# Substitutions in a minibinder against a MoaD/ThiS family protein

The target was a MoaD/ThiS family protein from *Caldinitratiruptor microaerophilus*. The site considered here comprised mainly a β-strand, a neighbouring helix and their flanking loops.

Target sequence: MVIRLHGDLARAAGEHTARLSLESPLTVREVVTVLRGLYPGLGVGLDGRAGRVVVLRNRLPCLLDDPVTDGDLLDLIPEEP

Starting minibinder, 88 residues: SSASSADRTVRIRKTAGGLLGLFFQANAQRVVQLARRQLRRDIEALRRDAYRYLEREGEGEQAPALQRAMLRELLRAAERERERERER

Predicted starting complex, target first:
Amino acid sequence: MVIRLHGDLARAAGEHTARLSLESPLTVREVVTVLRGLYPGLGVGLDGRAGRVVVLRNRLPCLLDDPVTDGDLLDLIPEEP
Amino acid sequence: SSASSADRTVRIRKTAGGLLGLFFQANAQRVVQLARRQLRRDIEALRRDAYRYLEREGEGEQAPALQRAMLRELLRAAERERERERER
């Protein structure tokens, strides 16, 4: 799967795109947790405001408990600078 | 430019431990990935230094045979490490 990091999330991560190979089904919440482990700088950005990051799954809004598969595209978009 | 993103895929699976287990799995894999990137940069820097040395010594093809053999072995070792990083 591919995760695109937008705005200040890309700066905090040090890159614009993360690529994961999911060997098990995950939820959006679990993918966000993985990203916090991959990019320590995102922990500050993602924890600063609950619900201040919009997650698009295949260009459509999604919920934290929605399932994701290895073929999915996620966009993480900060709502505030 | 076509090879710039080849080794950044992180393999993730659920294990016992829930969200905390996923966090540590991801963190450990990222640390390994970053260490491999740094090792690759160090190997490429050593390769460039060896190439500059051979170029300087090789302007008359007069470099001592031992020095050339040592530099070639260094370059082969660096290439083997690069292949291990690419192959898993």
């Amino acid at each position: 799967m591919v995760i695109r990091l937008h705005g200040d999330l890309a700066r905090a991560a040090g890159e614009h795109t993360a690529r994961l190979s999911l060997e098990s089904p995950l939820t959006v919440r679990e993918v966000v947790t993985v990203l916090r482990g991959l990019y320590p700088g995102l922990g500050v950005g993602l924890d600063g405001r609950a619900g201040r990051v919009v997650v698009l799954r295949n260009r459509l809004p999604c919920l934290l408990d929605d399932p994701v598969t290895d073929g999915d595209l996620l966009d993480l978009i900060p709502e505030e600078p | 430019s076509s090879a710039s993103s080849a080794d950044r895929t992180v393999r993730i699976r659920k294990t016992a431990g829930g969200l905390l287990g996923l966090f540590f799995q991801a963190n450990a894999q990222r640390v390994v990935q970053l260490a491999r990137r740094q090792l690759r940069r160090d190997i490429e820097a050593l390769r460039r230094d060896a190439y500059r040395y051979l170029e300087r010594e090789g302007e008359g093809e007069q470099a001592p045979a031992l020095q050339r053999a040592m530099l070639r072995e260094l370059l082969r070792a660096a290439e083997r490490e690069r292949e291990r990083e690419r192959e898993r």

All structures and binding effects described here were predicted by computation, and none was measured. Each mutant was made from, and compared with, the best design up to that point, termed the working design.

## Leu19→Pro

Proline replaced Leu19 in the binder's second helix. The leucine had no assignable contacts, because the starting design could not be placed reliably on the target. By the model, the mutant was less likely to bind. It too lacked a dependable placement, and proline may have disturbed the helix.

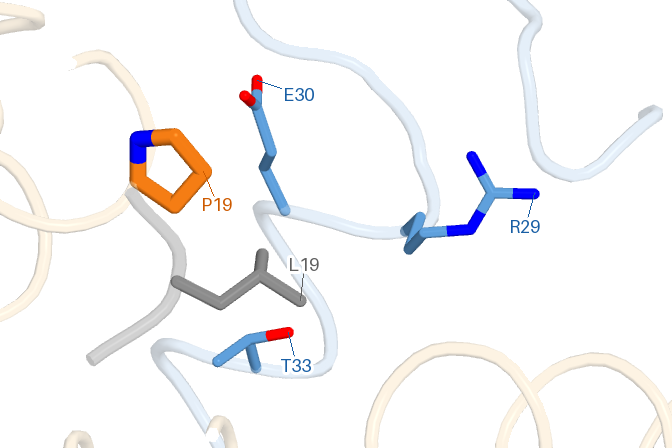
Leu19→Pro, with the old side chain in gray, the new one in orange, and target Arg29, Glu30 and Thr33 in blue. Throughout, dashed lines are the polar contacts of just the one model drawn; some don't hold up in repeat predictions, and the text doesn't count them.

## Lys14→Ile + Leu22→Ile

Isoleucine replaced both loop residue Lys14 and helical Leu22, neither with known partners. The predicted likelihood of binding fell. No trustworthy interface emerged to explain why.

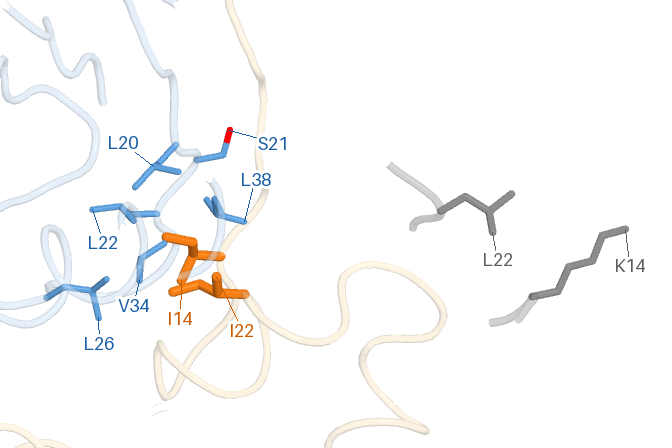
Lys14→Ile + Leu22→Ile near target Leu20, Leu22, Leu26 and Val34, with the old binder superposed on the new pose.

## Lys14→Tyr

Lys14, still without defined contacts, was changed alone to tyrosine. This mutant was also judged less likely to bind, and its position on the target remained uncertain.

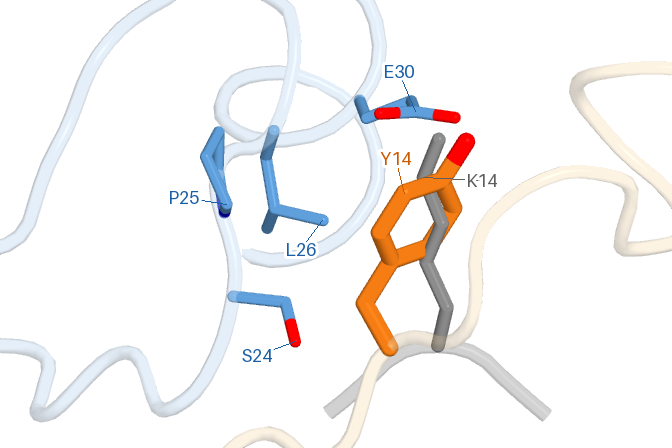
Lys14→Tyr beside target Ser24, Pro25, Leu26 and Glu30.

## Leu19→Tyr

Leu19, with no established partner, became a larger, aromatic tyrosine. The model made binding less likely, again without a reliable complex to interpret.

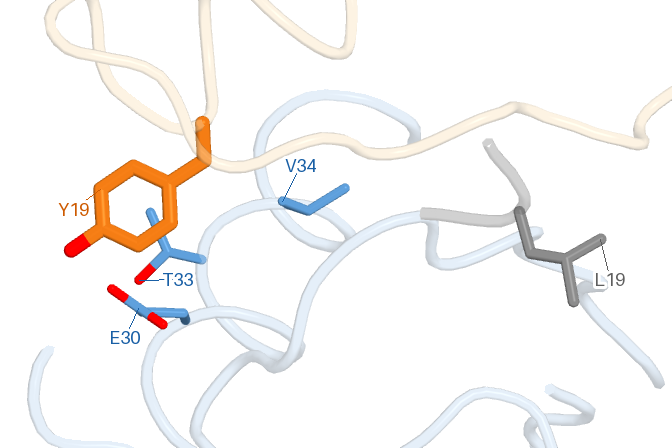
Leu19→Tyr near target Glu30, Thr33 and Val34, with the old binder overlaid on the new pose.

## Arg11→Ala

Arg11, a residue of the binder's strand whose contacts were unknown, was shortened to alanine. Binding was predicted to be less likely. The placement stayed unresolved, although alanine's low preference for strands may have contributed.

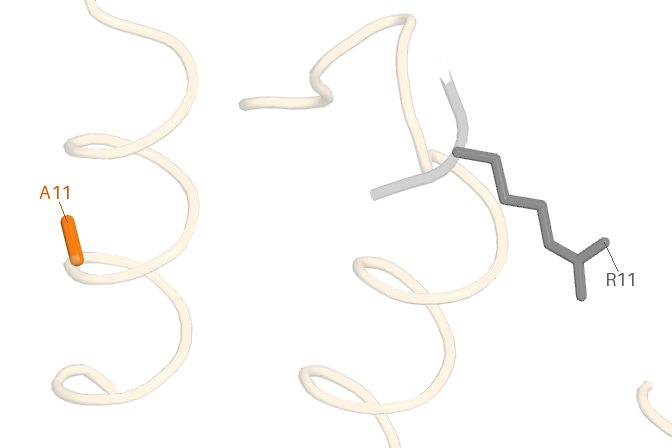
Arg11→Ala, with the old binder superposed on the new pose and no target residue near enough to draw.

## Val10→Phe + Glu57→Gln

Val10 in the strand and Glu57 in the third helix, both without assignable contacts, were substituted together. By the model, this mutant was far more likely to bind, and it became the working design.

A well-defined complex now appeared. The backbone of Phe10 hydrogen-bonded to that of target Arg19 and Ser21, as paired strands do, while the residue rested against target Leu20 and Leu38. Gln57 made no consistent contact. Hydrophobic burial or removal of a negative charge could have helped, but the two effects were not separated.

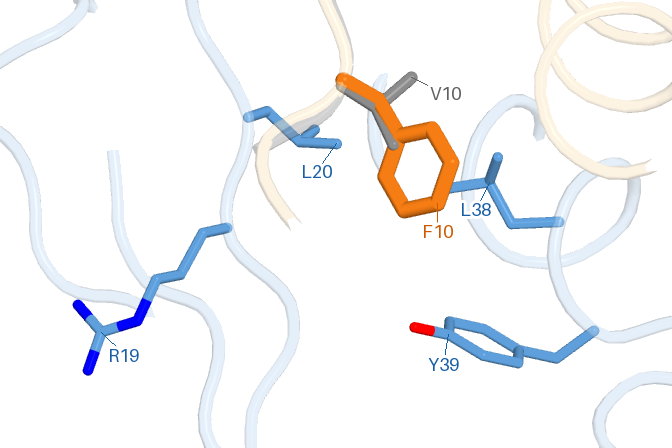
Val10→Phe among target Arg19, Leu20, Leu38 and Tyr39.

## Asn27→Phe

Asn27, in the second helix, lay against target Gly37 and hydrogen-bonded to its backbone. With phenylalanine there, the model found binding more likely, and the substitution was kept. Phe27 only grazed Gly37, while binder Arg30 gained a hydrogen bond to the backbone of target Leu38. The benefit may therefore have come indirectly, through the seating of the helix.

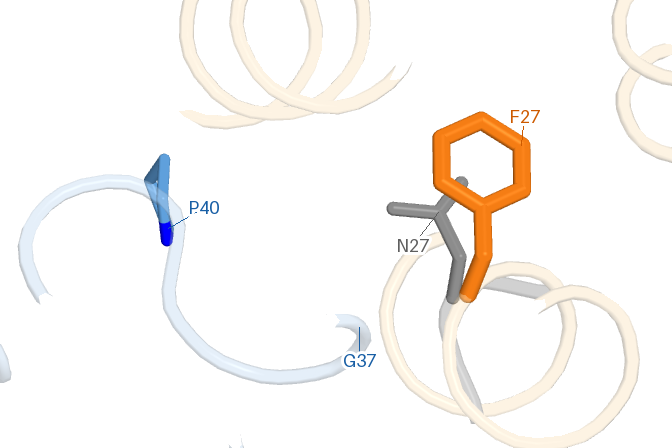
Asn27→Phe near target Gly37 and Pro40.

## Arg13→Ile

Loop residue Arg13, which leaned on target Glu23, became isoleucine. The predicted likelihood of binding was essentially unchanged, and the mutant was not adopted. Ile13 still touched Glu23. Binder Ile12 gained contact with target Leu22 while binder Lys14 lost its backbone hydrogen bond to target Ser24, changes that may have cancelled.

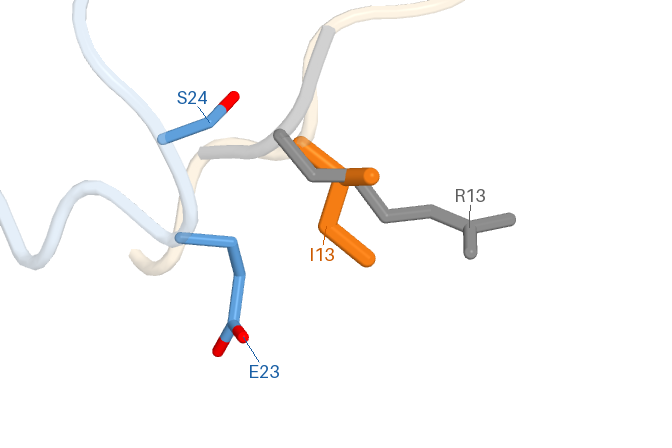
Arg13→Ile beside target Glu23 and Ser24.

## Leu19→Ile + Ala26→Glu

In the second helix, Leu19 had touched target Glu30 and Thr33, and Ala26 had nestled against target Val34, Gly37 and Leu38. The double mutant was far less likely to bind, by the model, and could no longer be placed reliably. Forcing a charged glutamate into a tight, nonpolar space was a plausible cause, although β-branched isoleucine may also have strained the helix.

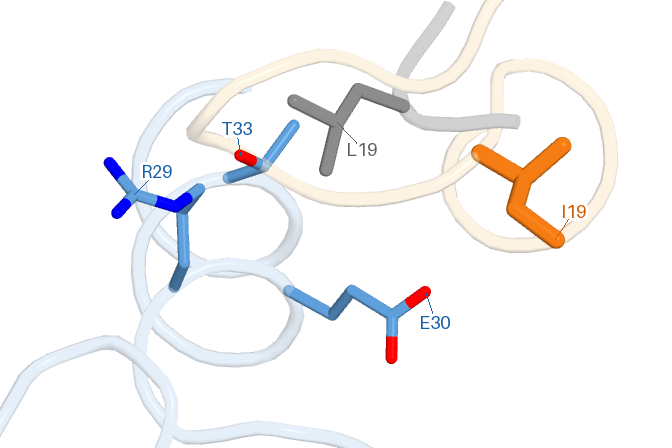
Leu19→Ile near target Arg29, Glu30 and Thr33, with the mutant superposed on the earlier design's pose.

## Phe10→Val + Leu19→Tyr

Phe10, paired with the target strand and touching its Leu20 and Leu38, reverted to valine, while Leu19, against target Glu30 and Thr33, became tyrosine. Modelled binding became more likely, and both substitutions were carried forward.

Val10 preserved the backbone bonds and hydrophobic contacts, so these did not require an aromatic ring. Tyr19 kept the leucine's partners and also reached target Arg29. Binder Lys14 settled against target Ser24, and binder Arg30 lost its hydrogen bond to target Leu38. Since Tyr19 alone had been unfavourable in the starting design, either its effect depended on context or the valine supplied the gain.

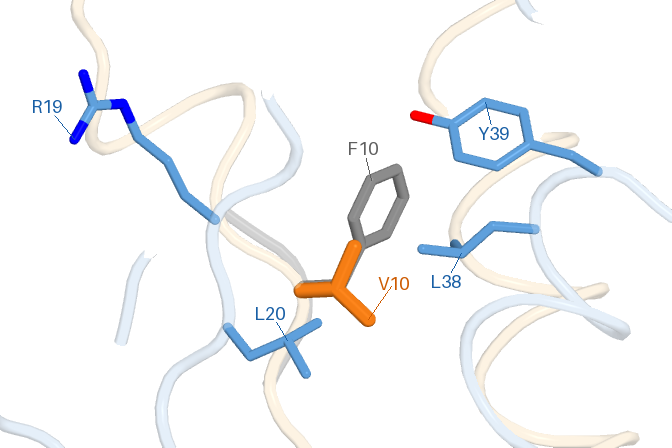
Phe10→Val among target Arg19, Leu20, Leu38 and Tyr39.

## Gln38→Gly

Binder Gln38, a loop residue with no persistent target contact, was replaced by glycine. The mutant was computed to be more likely to bind and became the working design. Gly38 made no steady contact either, so the interface offered no explanation. Glycine may have eased the turn between helices.

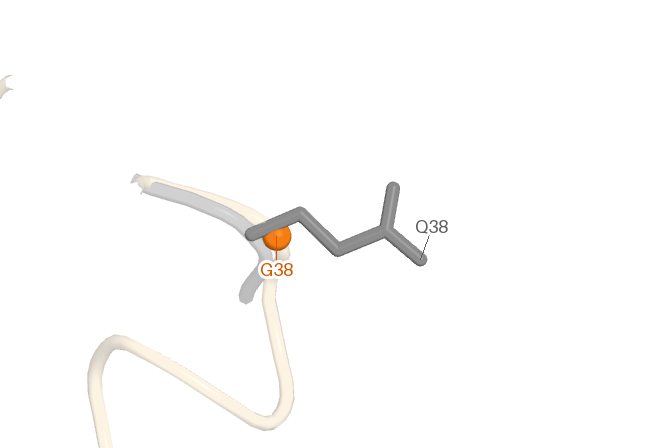
Gln38→Gly, with no target residue close enough to show.

## Thr9→Glu + Arg13→Thr

At either end of the binder's strand, Thr9 had contacted target Arg19, Leu20 and Ser21, and Arg13 had contacted target Glu23. Substituting both lowered the predicted likelihood of binding. Thr13 hydrogen-bonded to Glu23, but Glu9 lost touch with Arg19, and binder Val10 lost its backbone bond to that residue. Frayed strand pairing may have outweighed the new bond.

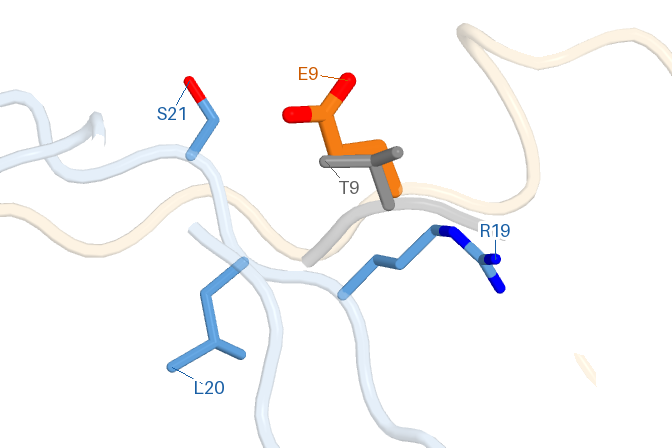
Thr9→Glu alongside target Arg19, Leu20 and Ser21.

## Leu46→Phe

Leu46, in the third helix, rested on target Pro40 and was enlarged to phenylalanine. The model rated this mutant far less likely to bind, even though the ring reached target Gly37 and Leu38 as well as Pro40. Its bulk probably crowded a surface already occupied by the binder's second helix.

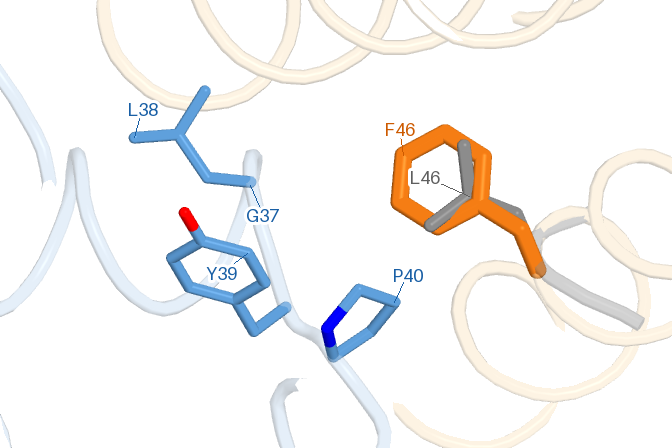
Leu46→Phe near target Gly37, Leu38, Tyr39 and Pro40.

## Arg13→Gln + Leu46→Ala

Arg13, against target Glu23, became glutamine, and Leu46, against target Pro40, became alanine. Binding was predicted to be about as likely as before, and the working design was retained. Gln13 kept its contact, Ala46 only brushed Pro40, and binder Arg30 gained contact with target Tyr39. Position 46 seemed to tolerate losing bulk better than gaining it.

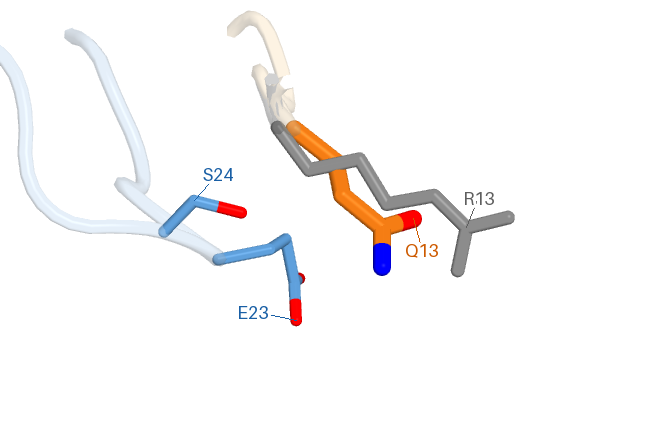
Arg13→Gln beside target Glu23 and Ser24.

## Gln57→Asp

Gln57, by now in marginal contact with target Asp47, was changed to aspartate. The mutant was less likely to bind, according to the model. Asp57 placed a negative charge close to Asp47, suggesting repulsion. This fitted the earlier gain when Glu57 was removed, although that substitution was never tested alone.

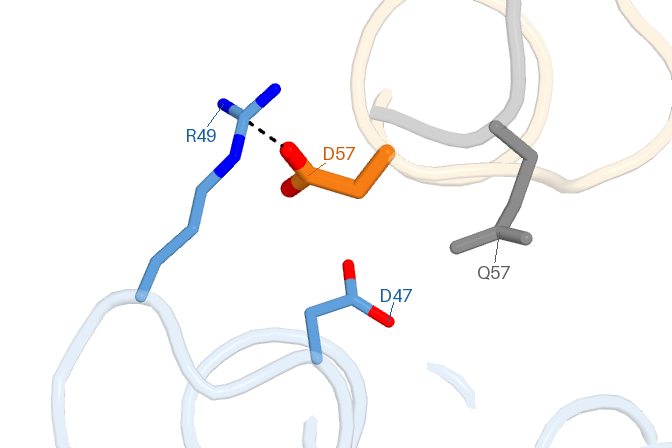
Gln57→Asp near target Asp47 and Arg49, with the old binder overlaid on the new pose.

## Arg11→Glu + Ala50→Val

Arg11 had lightly touched target Ser21 and Glu23, and Ala50, in the third helix, had sat against target Pro40. Together, the substitutions made binding far less likely in the model.

Glu11 only skimmed Ser21, and Val50 had no stable contact. Binder Lys14 lost both its bond and its packing with target Ser24, and binder Asp49 parted from target Gly41. Repulsion from target Glu23 and excess bulk at Pro40 were both plausible causes.

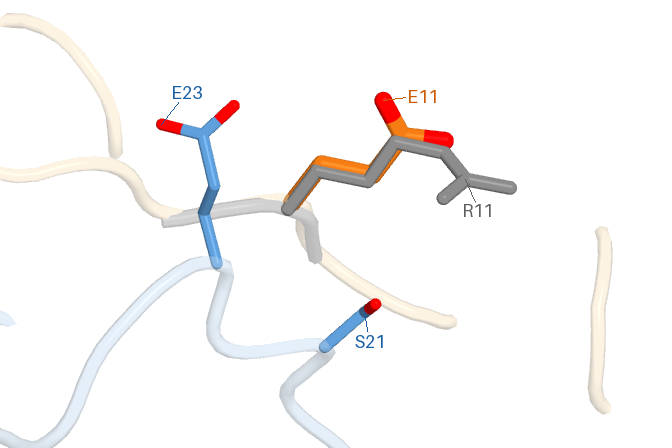
Arg11→Glu beside target Ser21 and Glu23.

## Phe27→Leu

Phe27, which now lay against target Gly37, was replaced by leucine. The computed likelihood of binding dropped. Leu27 still touched Gly37, and binder Arg8 gained a hydrogen bond to the backbone of target Thr17, so the contacts did not explain the decline. A flat ring may cover the exposed glycine backbone better than either leucine or asparagine.

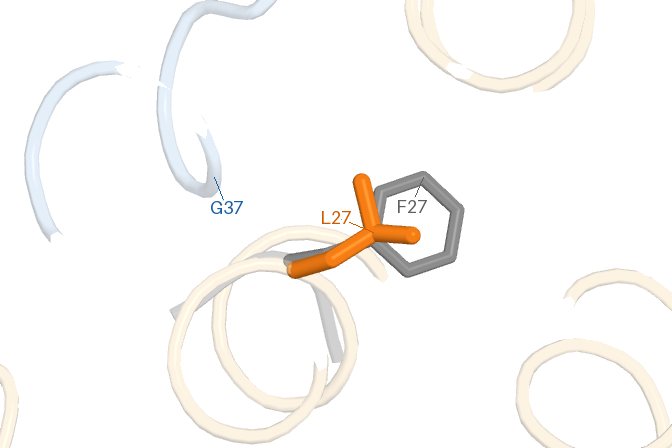
Phe27→Leu at target Gly37.

## Leu19→Tyr + Asn27→Phe + Gln38→Gly + Glu57→Gln

The best design was the one obtained with Gln38→Gly, and it differed from the start by these four substitutions. By the model, it was far more likely to bind than the starting design and had a well-defined interface.

Final sequence: SSASSADRTVRIRKTAGGYLGLFFQAFAQRVVQLARRGLRRDIEALRRDAYRYLERQGEGEQAPALQRAMLRELLRAAERERERERER

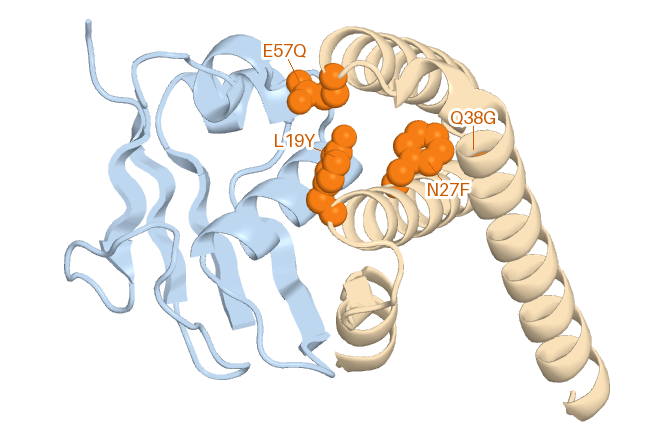
The final complex, with the target in pale blue, the binder in pale orange and side chains that differ from the start as orange spheres.

The predictions favoured a binder that paired with the target strand, using the backbones of Val10 and Ile12 against target Arg19, Ser21 and Glu23. Their hydrophobic side chains covered target Leu20, Val34 and Leu38, and valine sufficed at position 10. Binder Thr9 flanked this pairing, and Lys14 extended it with a backbone bond to target Ser24 and a salt bridge to target Glu30. Position 13 was comparatively tolerant.

Along the target helix, the favoured arrangement placed binder Tyr19 on Thr33, Phe23 and Phe27 over Gly37, and a small Ala26 beside Val34 and Leu38. Binder Arg30 formed a salt bridge with target Glu15. From the third helix, Leu46, Asp49 and Ala50 met target Pro40 and Tyr53 met target Arg36, with a neutral residue preferred at binder position 57. Away from the interface, glycine was preferred in the loop at position 38.

The predictions argued against aromatic bulk at binder position 46 and a negative charge near target Asp47. Less certainly, because the evidence came from double mutants, they also disfavoured glutamate at binder positions 9, 11 and 26 and a larger side chain at position 50.